The binder covered a surface of strands, loops and a short helical stretch, where aromatic and small side chains lay beside a charged patch of arginine and glutamate. This surface belonged to a cold shock DNA-binding transcriptional regulator from Alphaproteobacteria, and the binder was an antibody Fv.

Target sequence: METIQDNNRQDENSLTGIVKWFNPGKGYGFIAPDQGGNDIFVHISAVQHAGLRKLNEGERVRFALQQREGRVAAIGIERLH

Starting Fv: VH: QVQLVQSGAEVKKPGASVKVSCKAFGYTFTHYYIHWVRQAPGQGLEWVGWIDTLDGETRYAQKFQGRVTMTRDTSISTAYMELSRLRSDDTAVYYCARELLYLFIGFDSWGQGTMVTVSS VL: DIQMTQSPSSVSASVGDRVTIACQASQYISNYLNWYQQRPGKAPQLLIYKASSLQSGVPSRFSGSGSGTDFTLTINSLQPEDFATYYCQQDKSSPFTFGGGTKLEIK

Folding the sequences together gives this model.
Amino acid sequence: METIQDNNRQDENSLTGIVKWFNPGKGYGFIAPDQGGNDIFVHISAVQHAGLRKLNEGERVRFALQQREGRVAAIGIERLH
Amino acid sequence: QVQLVQSGAEVKKPGASVKVSCKAFGYTFTHYYIHWVRQAPGQGLEWVGWIDTLDGETRYAQKFQGRVTMTRDTSISTAYMELSRLRSDDTAVYYCARELLYLFIGFDSWGQGTMVTVSS
Amino acid sequence: DIQMTQSPSSVSASVGDRVTIACQASQYISNYLNWYQQRPGKAPQLLIYKASSLQSGVPSRFSGSGSGTDFTLTINSLQPEDFATYYCQQDKSSPFTFGGGTKLEIK
Repeated sequence: METIQDNNRQDENSLTGIVKWFNPGKGYGFIAPDQGGNDIFVHISAVQHAGLRKLNEGERVRFALQQREGRVAAIGIERLH
Repeated sequence: QVQLVQSGAEVKKPGASVKVSCKAFGYTFTHYYIHWVRQAPGQGLEWVGWIDTLDGETRYAQKFQGRVTMTRDTSISTAYMELSRLRSDDTAVYYCARELLYLFIGFDSWGQGTMVTVSS
Repeated sequence: DIQMTQSPSSVSASVGDRVTIACQASQYISNYLNWYQQRPGKAPQLLIYKASSLQSGVPSRFSGSGSGTDFTLTINSLQPEDFATYYCQQDKSSPFTFGGGTKLEIK
């Protein structure tokens, strides 16, 4: 599914998944999306921007995809409990 | 206190190369892109390129492609820009600036600038 | 490349005045537009990102508006420290181009 290039559009089409691993020392990790497919890169900057200190392995999260210059990362991270 | 400190002024002849350094203080270096922006005397700002400090990937403005190389050394929190085959219209102040990775929140801290003068 | 056109190129104003500066992109850039202030002999400083979001530490007399191709920076009640050059910049796609600048001078 092609994502819309408008900044506010991907927040409304959030994905969900489980944090596969996250290394706070390296500052990044990966989310296994619920729908399958490739793991989604998440950088600590997006986690901290969302008001979180880090992510924990096995956490369920909601997130959007940010595409910039051919690079894709998870943004808009929300913990699901 | 976030700070980017650049290397000192350079005077070069046409055809030479220059390498400018940008050392980061007060934040985690690999959380930010480093952008390079130049400003010729009395002129506006011109984007040169960026480096993703986490993985080292770069993107350059087309006019600099083939003449510019951006690198970083994460062990000393330092980014570098090297510009080769210098010509007189490369005379400018060269700034480094940081941008938080993967977010569109602008260049929120800038180095003091490095004057590069190219003259015969 | 996306060209950014600023107007006016310079403006004279007095302390206490309200000033607006326009910036137009040659292509649709949504809200991926930043504003910078540059005082003489100094590096630029970020004022506004994403068209209207005020950077931390920037006084509230600065505001930004617009979307798509047409953007405005507004400075209400000019202060002596606001006399500087202002640049818009798109960061939607590389090269991340700047406008030509607007020099704000004291009348």

All structures and binding effects described here were predicted by computer, and none was measured at the bench. Numbering runs sequentially along each chain rather than by an antibody scheme. Binder residues are marked VH or VL, and unmarked residues belong to the target. Each variant was compared with the parent, the best design up to that point.

The first variant changed S to R at position 30 of VL, in CDR-L1, and was predicted to weaken binding. The serine had made no steady contact with the target, and the variant could not be placed reliably, so the contacts offered no explanation. The starting design remained the parent.

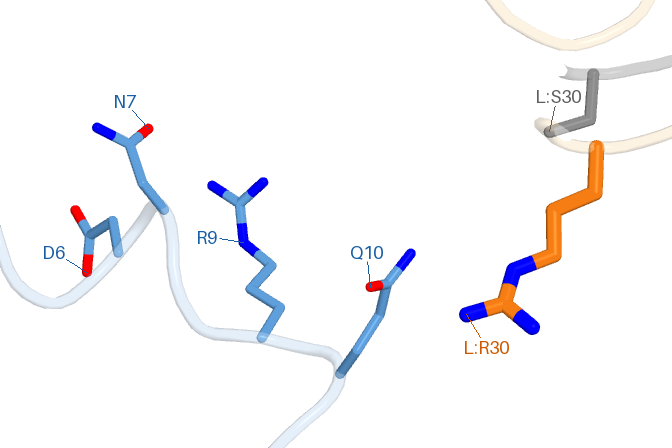
S to R at position 30 of VL, with the old side chain gray, the new one orange, and target D6, N7, R9 and Q10 blue. Each close-up shows one of several predicted models, with close polar atoms joined by dashes; the text follows the consensus of the predictions, so the two can differ.

Changing F to E at position 104 of VH, in CDR-H3, gave a poorer predicted binder. The phenylalanine had rested against Q66 and R68, whereas the glutamate variant had no dependable binding geometry. An acid might have paired with R68, but the site probably preferred a nonpolar group against the carbon stems of those side chains. The change was dropped.

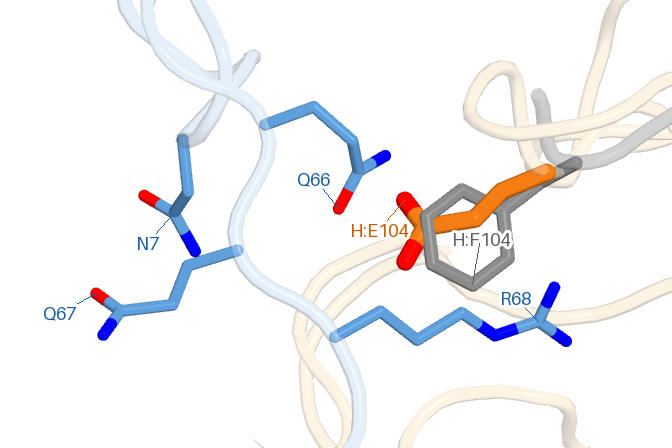
F to E at position 104 of VH, with target Q66, Q67 and R68.

The next variant combined H to S at position 31 with D to Q at position 55, both in VH, and was predicted to impair binding. In CDR-H1, VH H31 had lain against H43 and I44, while VH D55 in CDR-H2 had formed a salt bridge with R71. The new contacts were uncertain. Losing the ring, the charge or both could have been responsible, and neither change was kept.

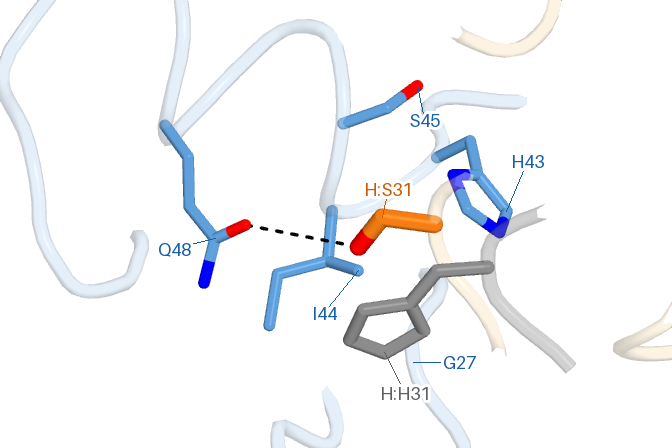
H to S at position 31 of VH, with target H43, I44 and S45.

D to R at position 91 of VL, in CDR-L3, was predicted to be highly damaging and was discarded. The aspartate had held R68 through a salt bridge and a backbone hydrogen bond. No reliable complex emerged with arginine, plausibly because it set a bulky positive group against a positive target residue.

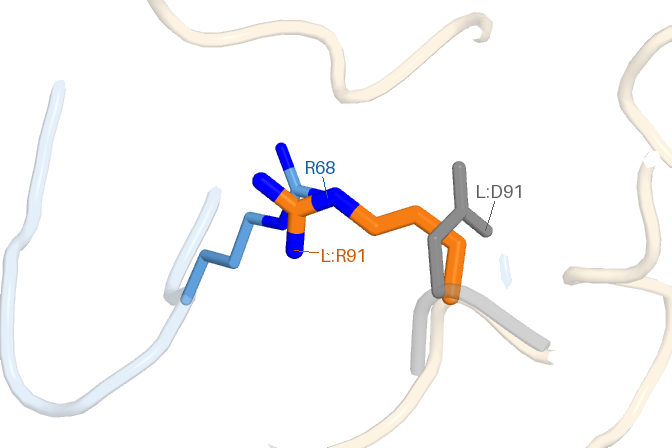
D to R at position 91 of VL, overlaid on the parent's pose beside target R68.

A variant with D to N at position 52 of VH, in CDR-H2, was predicted to bind more weakly. VH D52 had formed a salt bridge with R71, and the asparagine's contacts could not be established. Because asparagine retains roughly the shape of aspartate, the result suggested that the negative charge itself mattered. The parent kept its aspartate.

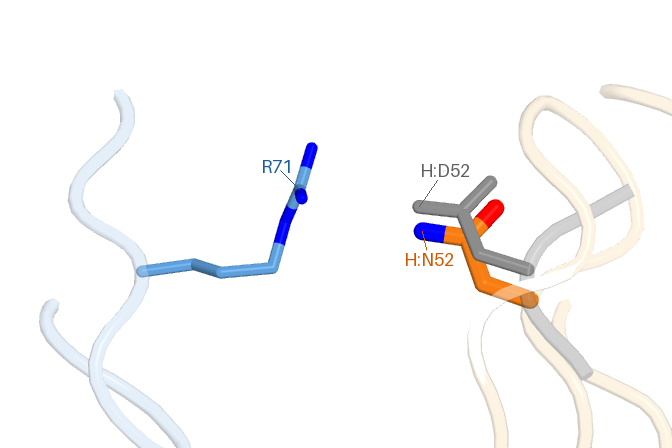
D to N at position 52 of VH, with target R71.

Together, F to V at position 104 of VH and S to D at position 30 of VL were predicted to improve binding. The smaller valine preserved the packing against Q66 and R68, while VL D30, like the serine, had no steady partner. Nearby, VH W50 gained contact with R68, VL F96 moved from E69 to R68, and VL Y32 formed a hydrogen bond to Q66, although VL D91 lost its salt bridge. Valine may have let its neighbours settle around R68, but the benefit could not be assigned to either change alone. This variant became the parent.

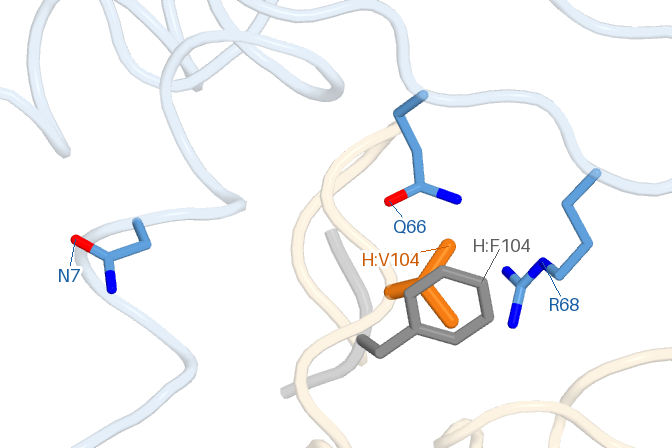
F to V at position 104 of VH, with target N7, Q66 and R68.

Pairing D to W at position 55 with L to N at position 100, both in VH, was predicted to be harmful. The tryptophan only grazed R71, where aspartate had made a salt bridge. In CDR-H3, the asparagine exchanged leucine's packing against S45 and H49 for a hydrogen bond to S45. VH Y33 gained a hydrogen bond to R71, but VH W50 lost contact with R68 and VH L101 lost its backbone hydrogen bond to S45. The new bonds apparently did not repay these losses, and the pair was set aside with its separate effects unknown.

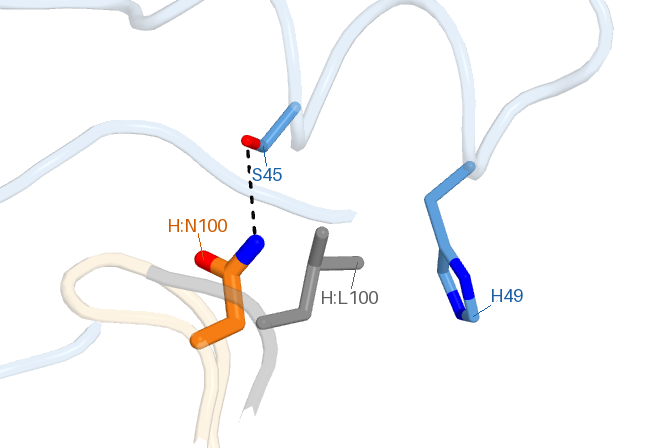
L to N at position 100 of VH, with target S45 and H49.

W to K at position 50 of VH, in CDR-H2, produced a much poorer predicted binder. The tryptophan had offered a broad, flat face to R68 and E69, and the lysine variant found no convincing placement. A flexible, positive side chain probably could not supply that support and may also have repelled R68. Tryptophan stayed.

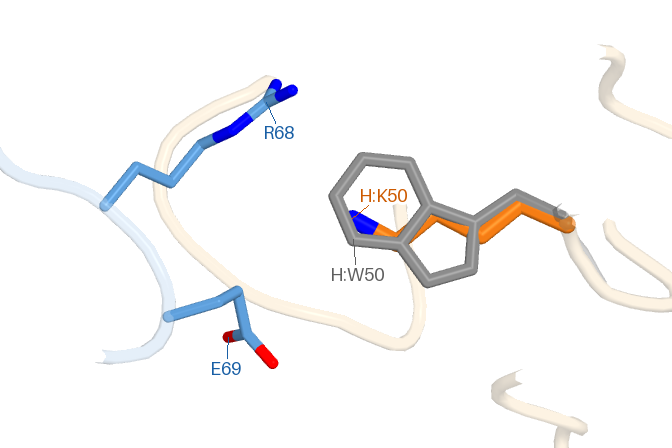
W to K at position 50 of VH, overlaid on the parent's pose with target R68 and E69.

The change of I to L at position 105 of VH, in CDR-H3, was predicted to weaken binding greatly and was not kept. Both residues merely brushed H49, so direct contact did not explain the result. However, the binder shifted on the target and VH W50 lost contact with R68. Isoleucine, which branches close to the backbone, may have helped to set the loop's shape.

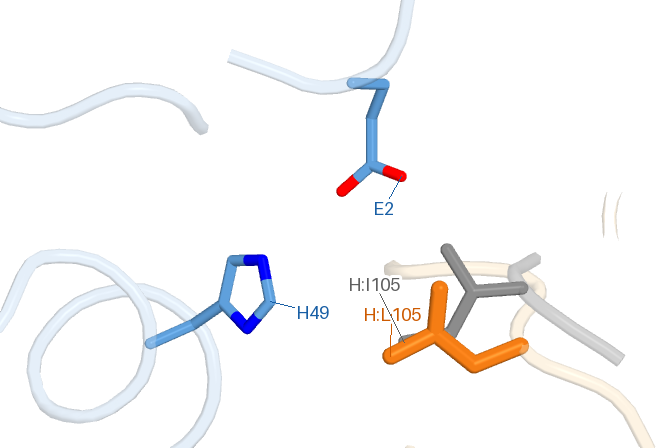
I to L at position 105 of VH, with target E2 and H49.

In the same loop, L to I at position 103 of VH was predicted to be very harmful. In the parent, the leucine nestled among S45, A46, H49 and I75; with isoleucine, the bound arrangement was uncertain. Since the two are equal in size and similarly nonpolar, this patch seemed to select for shape. Leucine was retained.

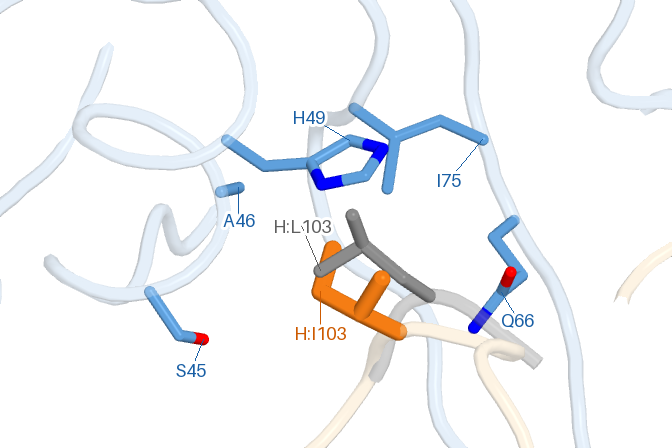
L to I at position 103 of VH, with target S45, A46, H49 and I75.

Binding was predicted to be severely impaired by S to G at position 94 of VL, in CDR-L3. The serine had hydrogen-bonded to E69 through both backbone and side chain, and the variant gave no trustworthy complex. Glycine removed the hydroxyl and may have loosened the backbone as well. The parent stood.

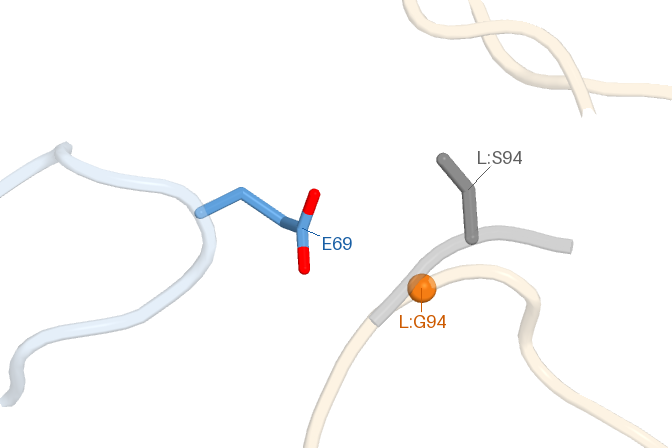
S to G at position 94 of VL, with target E69.

Another variant joined L to I at position 100 with V to F at position 104, both in VH, and was a poorer predicted binder. Isoleucine still touched S45 but no longer packed against H49. The restored phenylalanine met Q66 and R68, as valine had. VL F96 regained E69, while the contact of VH W50 with R68 and the hydrogen bond from VL Y32 to Q66 disappeared. This fitted the idea that the larger ring crowded its neighbours, though the lost H49 contact could also have mattered. Neither change went forward.

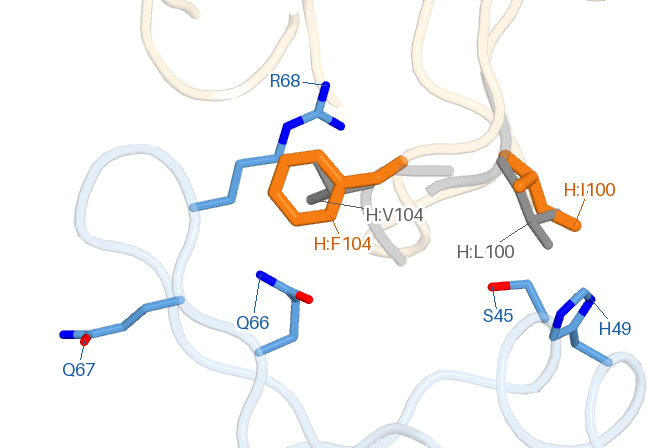
L to I at position 100 and V to F at position 104 of VH, with target S45, H49, Q66 and R68.

L to M at position 101 of VH, in CDR-H3, was predicted to be advantageous. Methionine kept both the packing against H43 and the backbone hydrogen bond to S45. Elsewhere, VH Y33 gained a hydrogen bond to R71 and VL F96 gained contact with E69, while VH H31 lost H43. The unbranched side chain may have allowed a more comfortable fit across the interface. This variant became the parent.

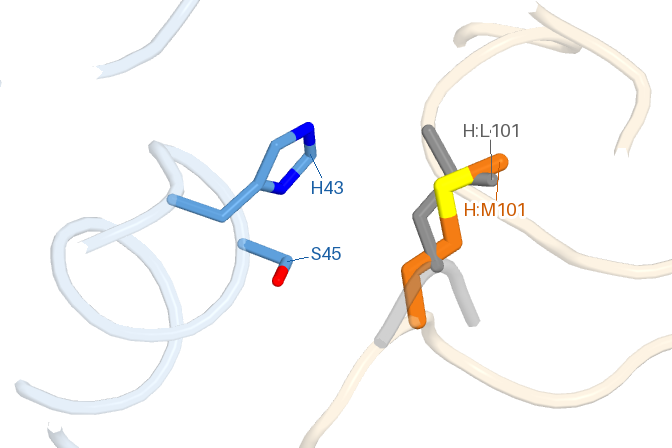
L to M at position 101 of VH, with target H43 and S45.

Changing L to W at position 54 of VH, in CDR-H2, was predicted to strengthen binding. The leucine had touched Y28 in the starting design but had no steady contact in the parent. Tryptophan just reached K26. An aromatic ring can lie favorably against lysine, but so faint a contact did not clearly explain the gain. The change was carried forward.

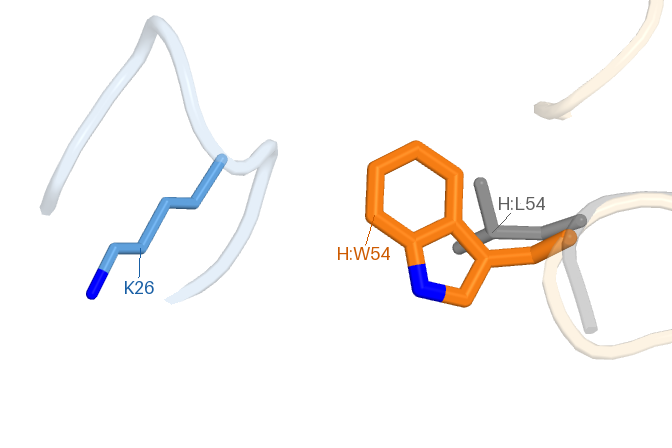
L to W at position 54 of VH, with target K26.

With Y to P at position 102 of VH, in CDR-H3, the design was a far poorer predicted binder. The tyrosine had lain against F41, H43, R71 and A73, and the proline variant could not be positioned with confidence. Proline removed the aromatic surface and probably distorted the loop, so tyrosine stayed.

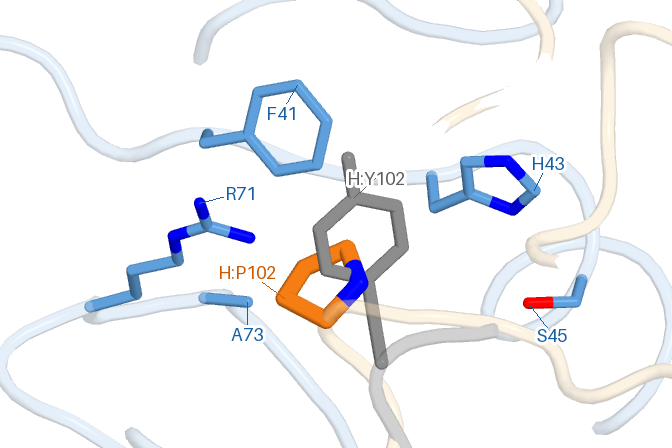
Y to P at position 102 of VH, with target F41, H43, R71 and A73.

The best design overall carried L to W at position 54, L to M at position 101 and F to V at position 104 in VH, plus S to D at position 30 in VL. It was a far better predicted binder than the start, with a confidently modelled interface.

Final Fv: VH: QVQLVQSGAEVKKPGASVKVSCKAFGYTFTHYYIHWVRQAPGQGLEWVGWIDTWDGETRYAQKFQGRVTMTRDTSISTAYMELSRLRSDDTAVYYCARELMYLVIGFDSWGQGTMVTVSS VL: DIQMTQSPSSVSASVGDRVTIACQASQYIDNYLNWYQQRPGKAPQLLIYKASSLQSGVPSRFSGSGSGTDFTLTINSLQPEDFATYYCQQDKSSPFTFGGGTKLEIK

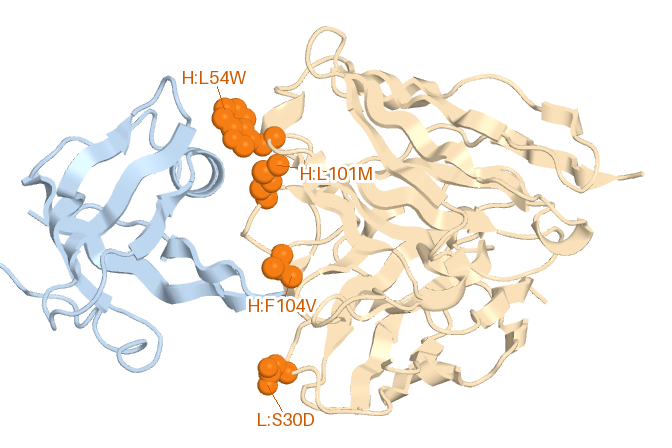
The whole final complex, with the target pale blue, the binder pale orange and the side chains that differ from the start as orange spheres.

The predictions favored a closely fitted, largely nonpolar CDR-H3: aromatic VH Y102 against F41 and H43, flexible VH M101 on H43, and VH L100 and VH L103 over S45 and H49. Compact VH V104 and acidic VL D30 were favored as a pair, and a large aromatic residue suited VH position 54 at the rim. The charged patch was best met by acids and aromatic faces, with VH D52 and VH E57 at R71, and VH E99 and VH W50 at R68. E69 paired with VH R59 and the hydroxyl of VL S94.

The predictions disfavored new positive charges near R68 or at VL position 30, an acid at VH position 104, and removal of the VH D52 charge, the VL S94 hydroxyl or the VH Y102 ring. They also argued against treating leucine and isoleucine as interchangeable, since either swap at VH positions 103 and 105 was expected to weaken binding greatly.